# Reading a minibinder interface on an AraC/XylS-type protein

The binder covers a strip of helix and loop, rich in acidic and polar side chains, on an HTH araC/xylS-type domain-containing protein from the Bacteroidota/Chlorobiota group. All structures and outcomes here are computed predictions, with no binding measurements behind them.

Target sequence: MEEIGNALKVLKPKIREVRTVQEWSTEMGCNDPKYFARLFRRHFGITCKDALIKVRVEKLFDCIQKNPNQKNYCDAQEVGLPDEVALNKYLRTHVGKNPTDFKMAVRTGEITKQTIWKNRIVKKGRNIY

Starting binder, 63 residues: SERERLIRRVEELLERLSRSENKIEKYMQWTDIVLRGEPSEEIIRRMIEFLEEAIARERAEAQ

Predicted starting complex, target first:
Amino acid sequence: MEEIGNALKVLKPKIREVRTVQEWSTEMGCNDPKYFARLFRRHFGITCKDALIKVRVEKLFDCIQKNPNQKNYCDAQEVGLPDEVALNKYLRTHVGKNPTDFKMAVRTGEITKQTIWKNRIVKKGRNIY
Amino acid sequence: SERERLIRRVEELLERLSRSENKIEKYMQWTDIVLRGEPSEEIIRRMIEFLEEAIARERAEAQ
Repeated sequence: MEEIGNALKVLKPKIREVRTVQEWSTEMGCNDPKYFARLFRRHFGITCKDALIKVRVEKLFDCIQKNPNQKNYCDAQEVGLPDEVALNKYLRTHVGKNPTDFKMAVRTGEITKQTIWKNRIVKKGRNIY
Repeated sequence: SERERLIRRVEELLERLSRSENKIEKYMQWTDIVLRGEPSEEIIRRMIEFLEEAIARERAEAQ
């Protein structure tokens, strides 16, 4: 198994391929996703599910800044989502914005890398981080 | 298809590994949950590498 401290370094270049904790665990050389998740939380202080979402949203942020006029389908592909419908669902579920509003928030500076990593993931009921 | 070939390779490697009492259930649970997610071929190739390394370690430890 790769050292847990390298988990983000392993994930970031592979965010297009890695969608789940189980797939992330596989990339880490670990056949025990629950053990991986426990080590991750102990080391980083946030859940691996939360971190996975933050890395994907951060990648989307980077793609929008680099190519601000790129269509939603292309942005979805850049972050490992199959199409615009999946992108819309992902952003509504985890950020509380549709793609248009997310892109506007990126352009205006409402959303930055700092706010992505500092703010909790949007979920009904509980603060997950 | 290439995907089907890779999945057959995973199954073959699990069969070879199944002769180990202490590890096979964990390997089976892991491969089952990952493959049910319909992962990319790259993830399946990474699973194959992991299983091949596990078999190599078992053979070395048995010597």

The binder faces the target with helices 2 and 3 and the loop between them. Each step is compared with the baseline, the best design so far. Changed residues always belong to the binder, and the partners they touch belong to the target.

## Step 1

In helix 3, Glu42 touches the target's Glu17, and Ile43 rests on Glu23 and Glu27. What follows from aspartate in place of Glu42 and arginine in place of Ile43?

Prediction: The variant ranks far worse, with no reliable pose. Arginine looks suited to these glutamates, but charge may not compensate for losing isoleucine's packing.

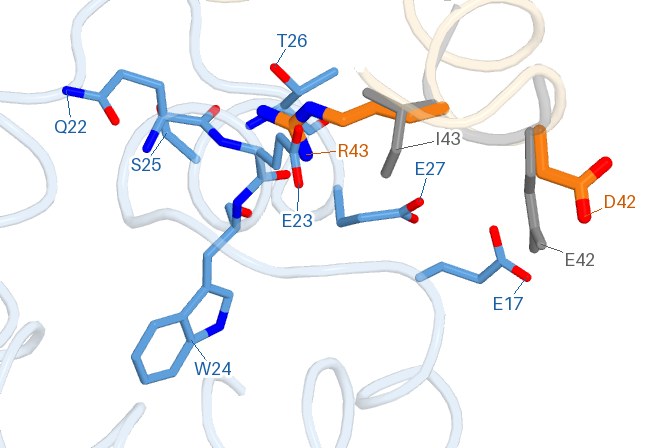
Asp42 and Arg43 overlaid near target Glu17, Glu23 and Glu27, with old side chains gray, new ones orange and target residues blue. In every panel, a dashed line is a polar contact in that particular model; the text goes by what most predictions agree on, which may be fewer bonds.

## Step 2

Further along helix 3, Arg46 contacts Thr26 and Glu27, while Phe50 covers the target's Gly29–Asn31 loop. How do glutamate in place of Arg46 and leucine in place of Phe50 fare?

Prediction: They score far below the baseline, and placement becomes uncertain. Glu46 may be repelled by target Glu27.

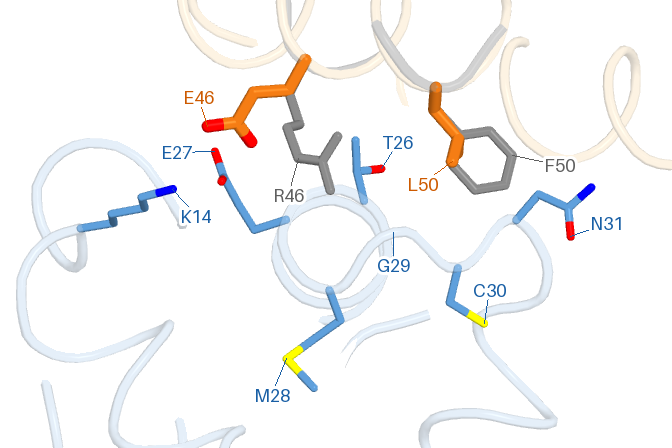
Glu46 and Leu50 overlaid beside target Thr26, Glu27 and Asn31.

## Step 3

Lys26 in helix 2 touches Asn31 and forms a salt bridge with Asp32; loop residue Pro39 meets Glu23. What about asparagine in place of Lys26 and histidine in place of Pro39?

Prediction: The pair is computed to be strongly unfavorable, leaving no trustworthy pose. Asparagine cannot form the salt bridge, and losing proline may loosen the loop.

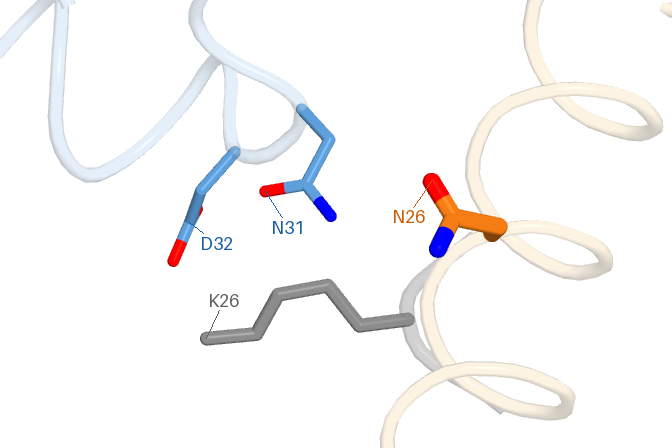
Asn26 overlaid near target Asn31 and Asp32.

## Step 4

Val34 in helix 2 leans on Gln22, and Phe50 on Gly29–Asn31. What comes of arginine in place of Val34 and serine in place of Phe50?

Prediction: The design is predicted to bind much worse and has no dependable pose. Both sites turn polar, probably sacrificing nonpolar packing.

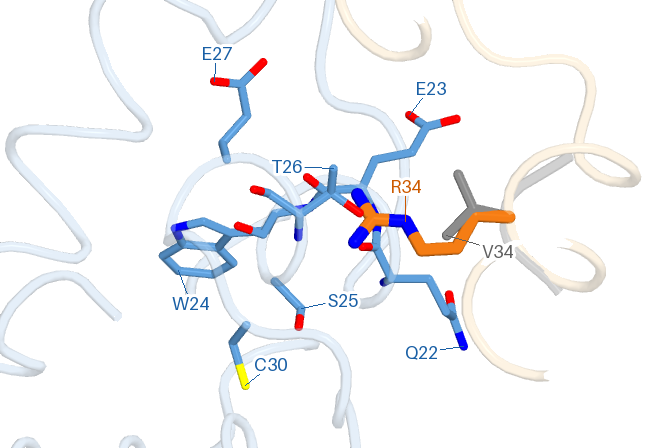
Arg34 overlaid near target Gln22 and Thr26.

## Step 5

Ile43 lies against Glu23 and Glu27, and Phe50 against Gly29–Asn31. How does the binder respond to threonine in place of Ile43 and alanine in place of Phe50?

Prediction: It ranks far worse, its position unresolved. Two smaller side chains may leave helix 3 too little contact surface.

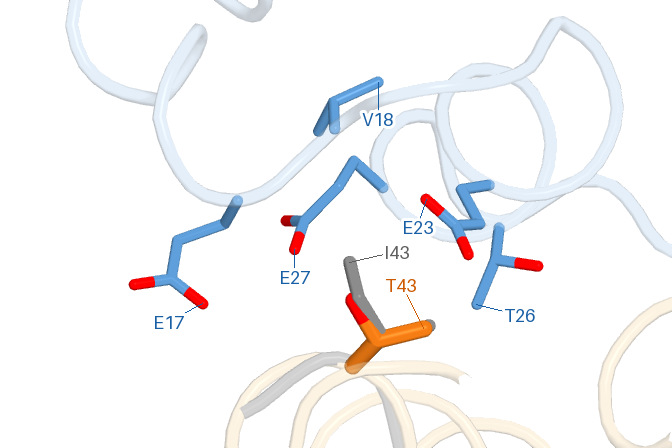
Thr43 overlaid near target Glu23, Thr26 and Glu27.

## Step 6

Val34 and Pro39 touch the adjacent target residues Gln22 and Glu23. What happens with phenylalanine in place of Val34 and arginine in place of Pro39?

Prediction: These changes are predicted to diminish binding sharply, and no convincing pose emerges. The bulkier residues may crowd the target helix.

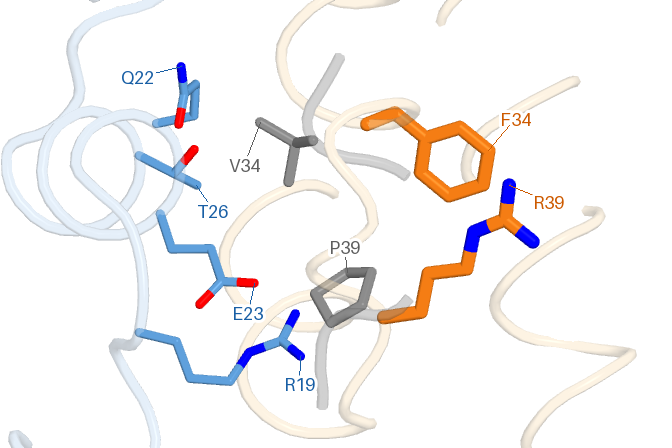
Phe34 and Arg39 overlaid beside target Gln22 and Glu23.

## Step 7

Ile33 in helix 2 contacts Gln22, and Phe50 contacts Gly29–Asn31. What is the effect of leucine in place of Ile33 and methionine in place of Phe50?

Prediction: The variant ranks far better and becomes the baseline. Leu33 retains Gln22, while Met50 keeps all three loop contacts and adds Thr26. Flexible methionine may follow this surface better than a rigid ring, though either change could be responsible.

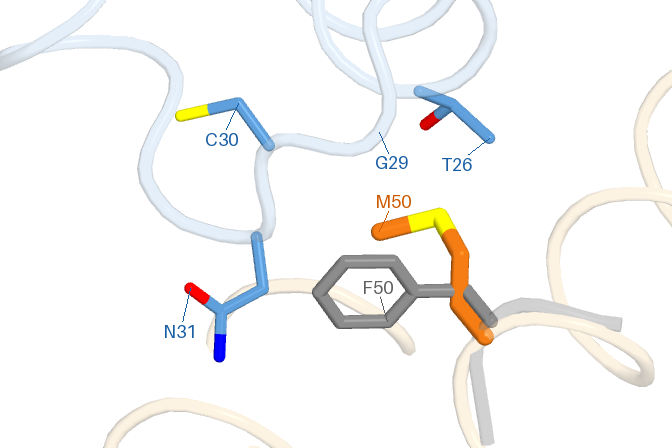
Methionine in place of Phe50, with target Thr26, Gly29, Cys30 and Asn31.

## Step 8

Val34 touches Gln22, and Met50 spans Thr26 and Gly29–Asn31. How do leucine in place of Val34 and phenylalanine in place of Met50 compare?

Prediction: The result is far below the baseline in rank, without a credible pose. Leucine may be too large here, and the ring may fit less well than methionine.

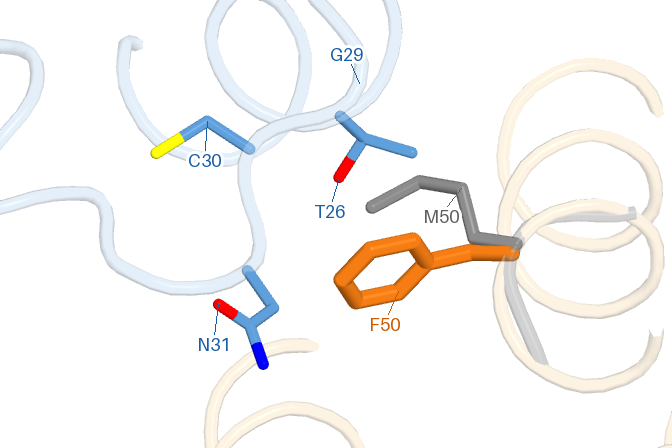
Phe50 overlaid near target Thr26 and Gly29–Asn31.

## Step 9

Trp30 in helix 2 hydrogen-bonds to Thr26 and packs against it, Asn31 and Pro33. The backbone of loop residue Glu38 hydrogen-bonds to Arg19. What about arginine in place of Trp30 and leucine in place of Glu38?

Prediction: This is computed to be highly unfavorable, and docking is uncertain. Arginine can donate hydrogen bonds but probably cannot replace tryptophan's broad face.

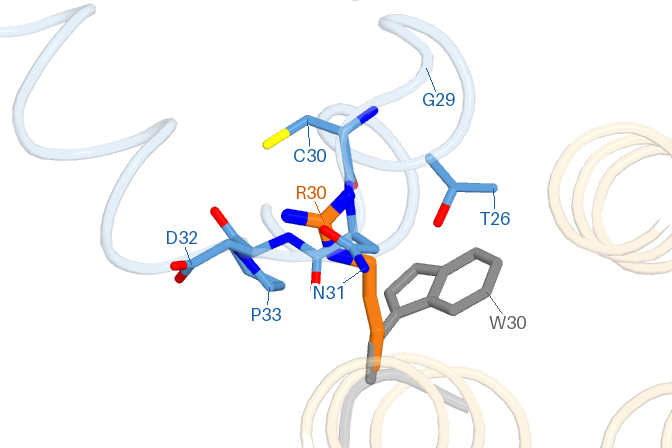
Arg30 overlaid near target Thr26, Asn31 and Pro33.

## Step 10

Loop residue Ser40 hydrogen-bonds to Glu17, and Ile43 now touches Glu23, Thr26 and Glu27. What results from asparagine in place of Ser40 and alanine in place of Ile43?

Prediction: The design scores far below the baseline and lacks a settled pose. Alanine likely leaves a gap against the target helix.

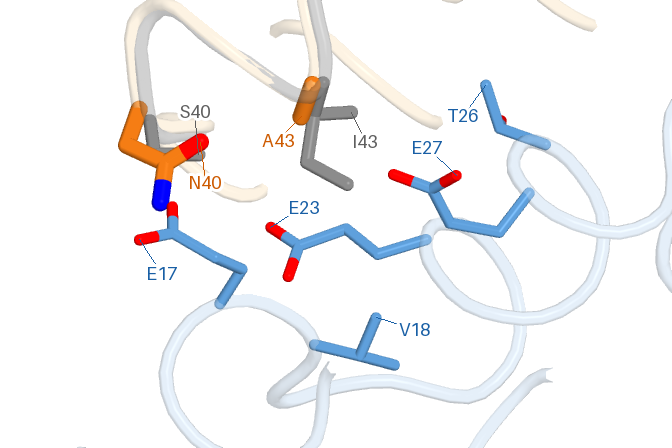
Asn40 and Ala43 overlaid near target Glu17, Glu23 and Glu27.

## Step 11

Leu33 meets Gln22. Glu42 now forms a salt bridge with Lys14 but sits near the like charges of Glu17 and Glu27. How do alanine in place of Leu33 and serine in place of Glu42 fare?

Prediction: The binder is predicted to bind far worse. It shifts, neither new residue holds a consistent contact, and Ser40 loses its bond to target Glu17. Both side chains may be too short.

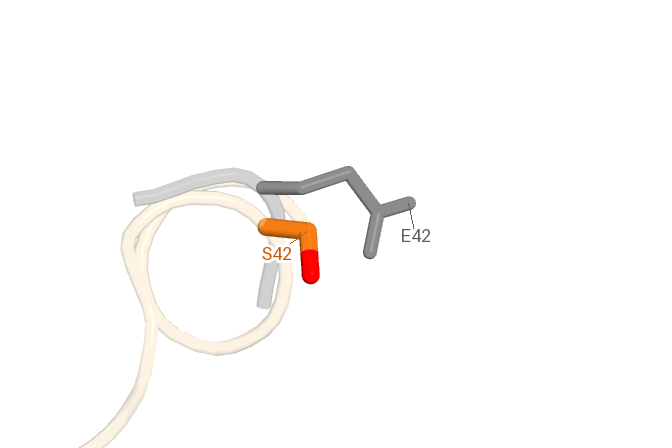
Serine in place of Glu42, with the old binder overlaid on the new pose.

## Step 12

Pro39 rests on Glu23, and Met50 on Thr26 and Gly29–Asn31. What follows from tyrosine in place of Pro39 and leucine in place of Met50?

Prediction: The pair ranks much worse, with no clear placement. Tyrosine may disturb the loop, and branched leucine may lack methionine's reach.

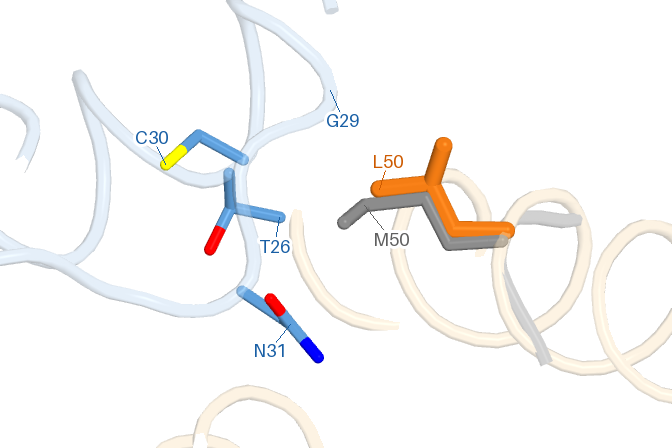
Leu50 overlaid beside target Thr26 and Gly29–Asn31.

## Step 13

Lys26 pairs with Asp32, and both it and its neighbor Tyr27 touch Asn31. What about arginine in place of Lys26 and aspartate in place of Tyr27?

Prediction: A large drop in binding is predicted, and the pose is unreliable. Arginine preserves the charge, but Asp27 removes a ring and may repel target Asp32.

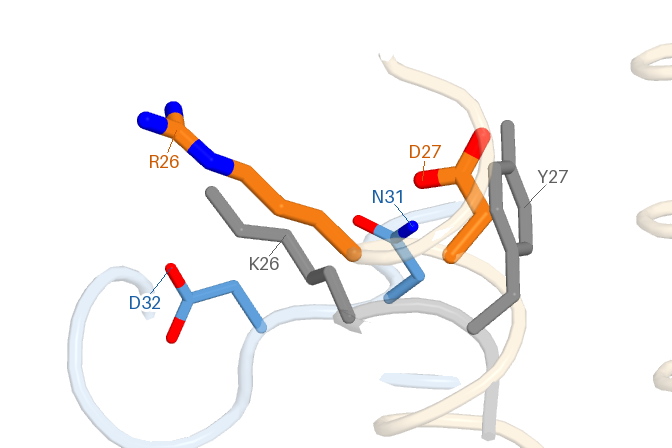
Arg26 and Asp27 overlaid near target Asn31 and Asp32.

## Step 14

Gly37, ending helix 2, makes a backbone hydrogen bond to Arg19; Met50 covers Thr26 and Gly29–Asn31. What comes of glutamine in place of Gly37 and phenylalanine in place of Met50?

Prediction: The variant scores far below the baseline. Gln37 keeps the backbone bond and adds hydrogen bonds to Thr20 and Gln22. However, Phe50 touches only Gly29 and Asn31, and the binder's Tyr27 loses Asn31. The lost packing may outweigh the new bonds.

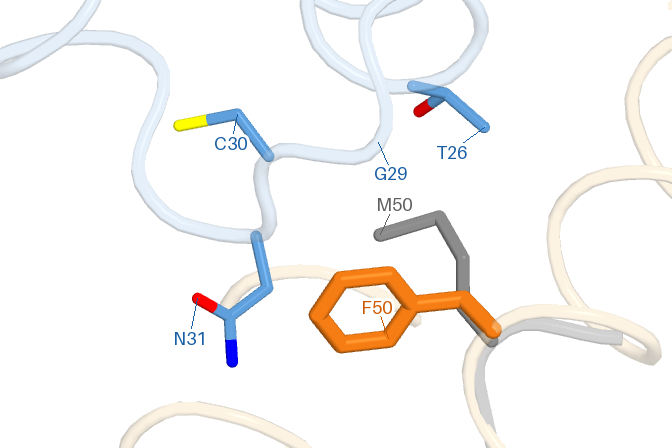
Phenylalanine in place of Met50, with target Thr26 and Gly29–Asn31.

## Step 15

Ser40 hydrogen-bonds to Glu17, while Glu42 pairs with Lys14 close to Glu17 and Glu27. What happens with alanine in place of Ser40 and arginine in place of Glu42?

Prediction: The changes are predicted to boost binding, and both enter the baseline. Ala40 packs against Glu17. Arg42 touches Lys14 and Glu17 and forms a salt bridge with Glu27. Suiting two glutamates probably outweighs the like charge of Lys14, although alanine's share is unknown.

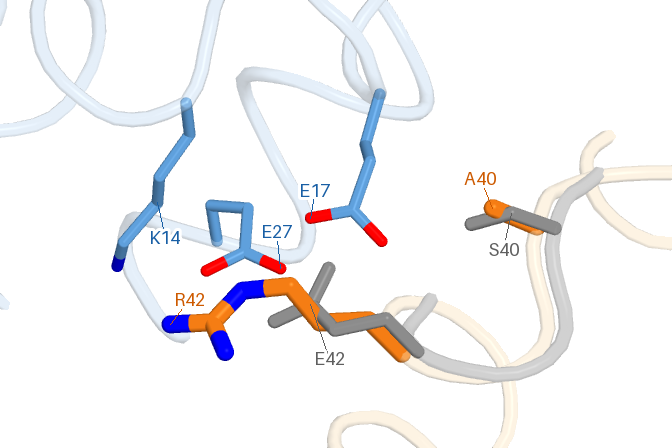
Ala40 and Arg42 with target Lys14, Glu17 and Glu27.

## Step 16

Lys26 contacts Asn31 and Asp32, and Val34 contacts Gln22. How do tyrosine in place of Lys26 and leucine in place of Val34 compare?

Prediction: They rank far worse. The binder adopts another pose, where neither keeps a stable contact. Losing the salt bridge or enlarging position 34 could explain it.

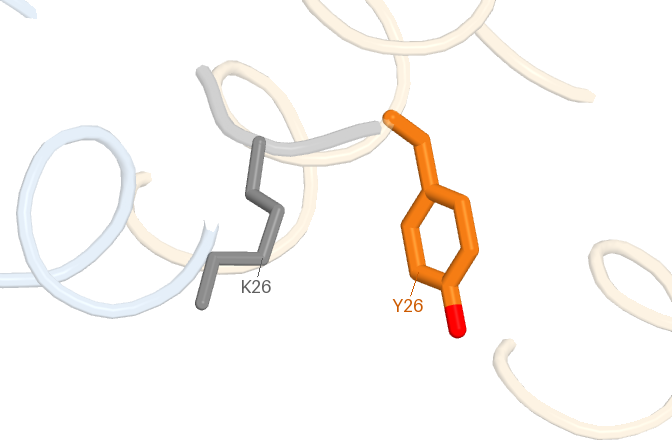
Tyrosine in place of Lys26, with the old binder overlaid on the new pose.

## Step 17

Arg42 pairs with Glu27, and Met50 lies across Thr26 and Gly29–Asn31. What is the effect of methionine in place of Arg42 and arginine in place of Met50?

Prediction: The swap is computed to be very unfavorable. The pose changes, and neither residue reliably meets the target. Charge apparently suits the acidic patch better than the uncharged stretch of loop.

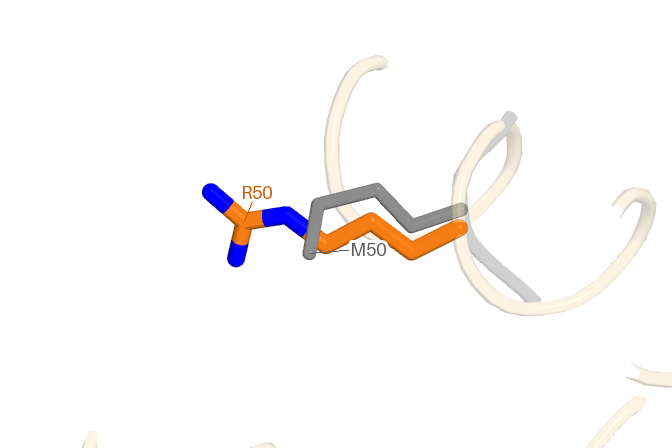
Arginine in place of Met50, with the old binder overlaid on the new pose.

## Step 18

Lys26 pairs with Asp32, and Ile43 packs against Glu23, Thr26 and Glu27. What results from alanine in place of Lys26 and arginine in place of Ile43?

Prediction: The design is predicted to bind much worse. It docks differently, with no lasting contact at either position, plausibly because a salt bridge and a packing anchor disappear together.

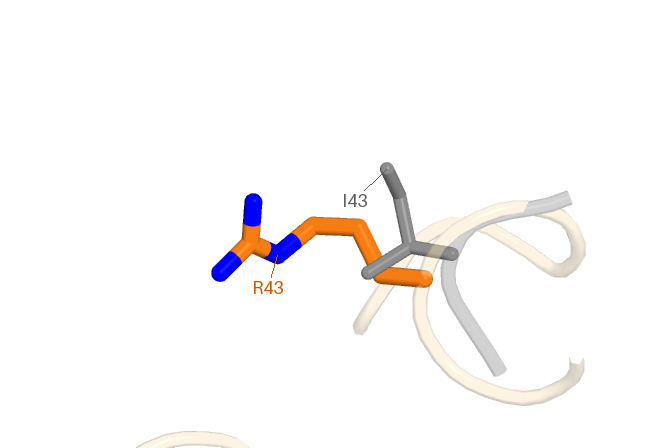
Arginine in place of Ile43, with the old binder overlaid on the new pose.

## The resulting design

The best design comes from step 15 and carries Leu33, Ala40, Arg42 and Met50. It ranks far better than the start, and its interface is predicted with confidence.

Final binder: SERERLIRRVEELLERLSRSENKIEKYMQWTDLVLRGEPAERIIRRMIEMLEEAIARERAEAQ

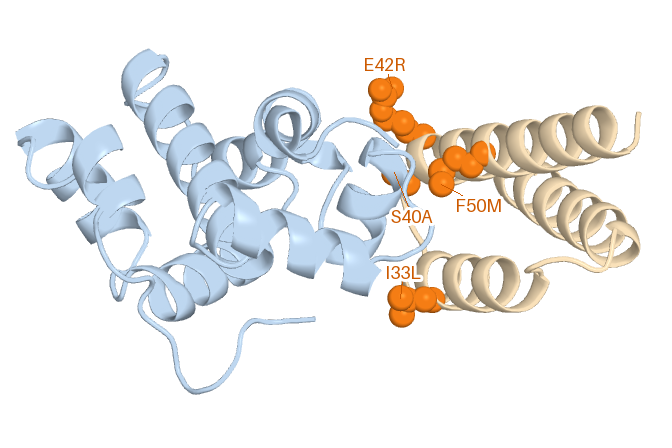
The final complex, with the target pale blue, the binder pale orange and changed side chains as orange spheres.

## What this target wants

Because the changes came in pairs, single-position preferences remain inferences. The predictions favor nonpolar packing along the target's helix and following loop: leucine at 33 and compact valine at 34 against Gln22, isoleucine at 43 against Glu23, Thr26 and Glu27, and flexible methionine at 50 across Thr26 and Gly29–Asn31. The binder's aromatic Tyr27 and Trp30 cover target Asn31, with Trp30 and Arg46 also meeting Thr26.

At the edges, the predictions favor lysine at 26 for target Asp32 and arginine at 42 for Glu27. The binder's Gly37, Pro39 and small Ala40 fit against Arg19, Glu23 and Glu17, respectively.

They argue against shrinking or charging positions 43 and 50, enlarging 34, replacing Lys26, Trp30 or Pro39, and adding acidic side chains beside the target's own.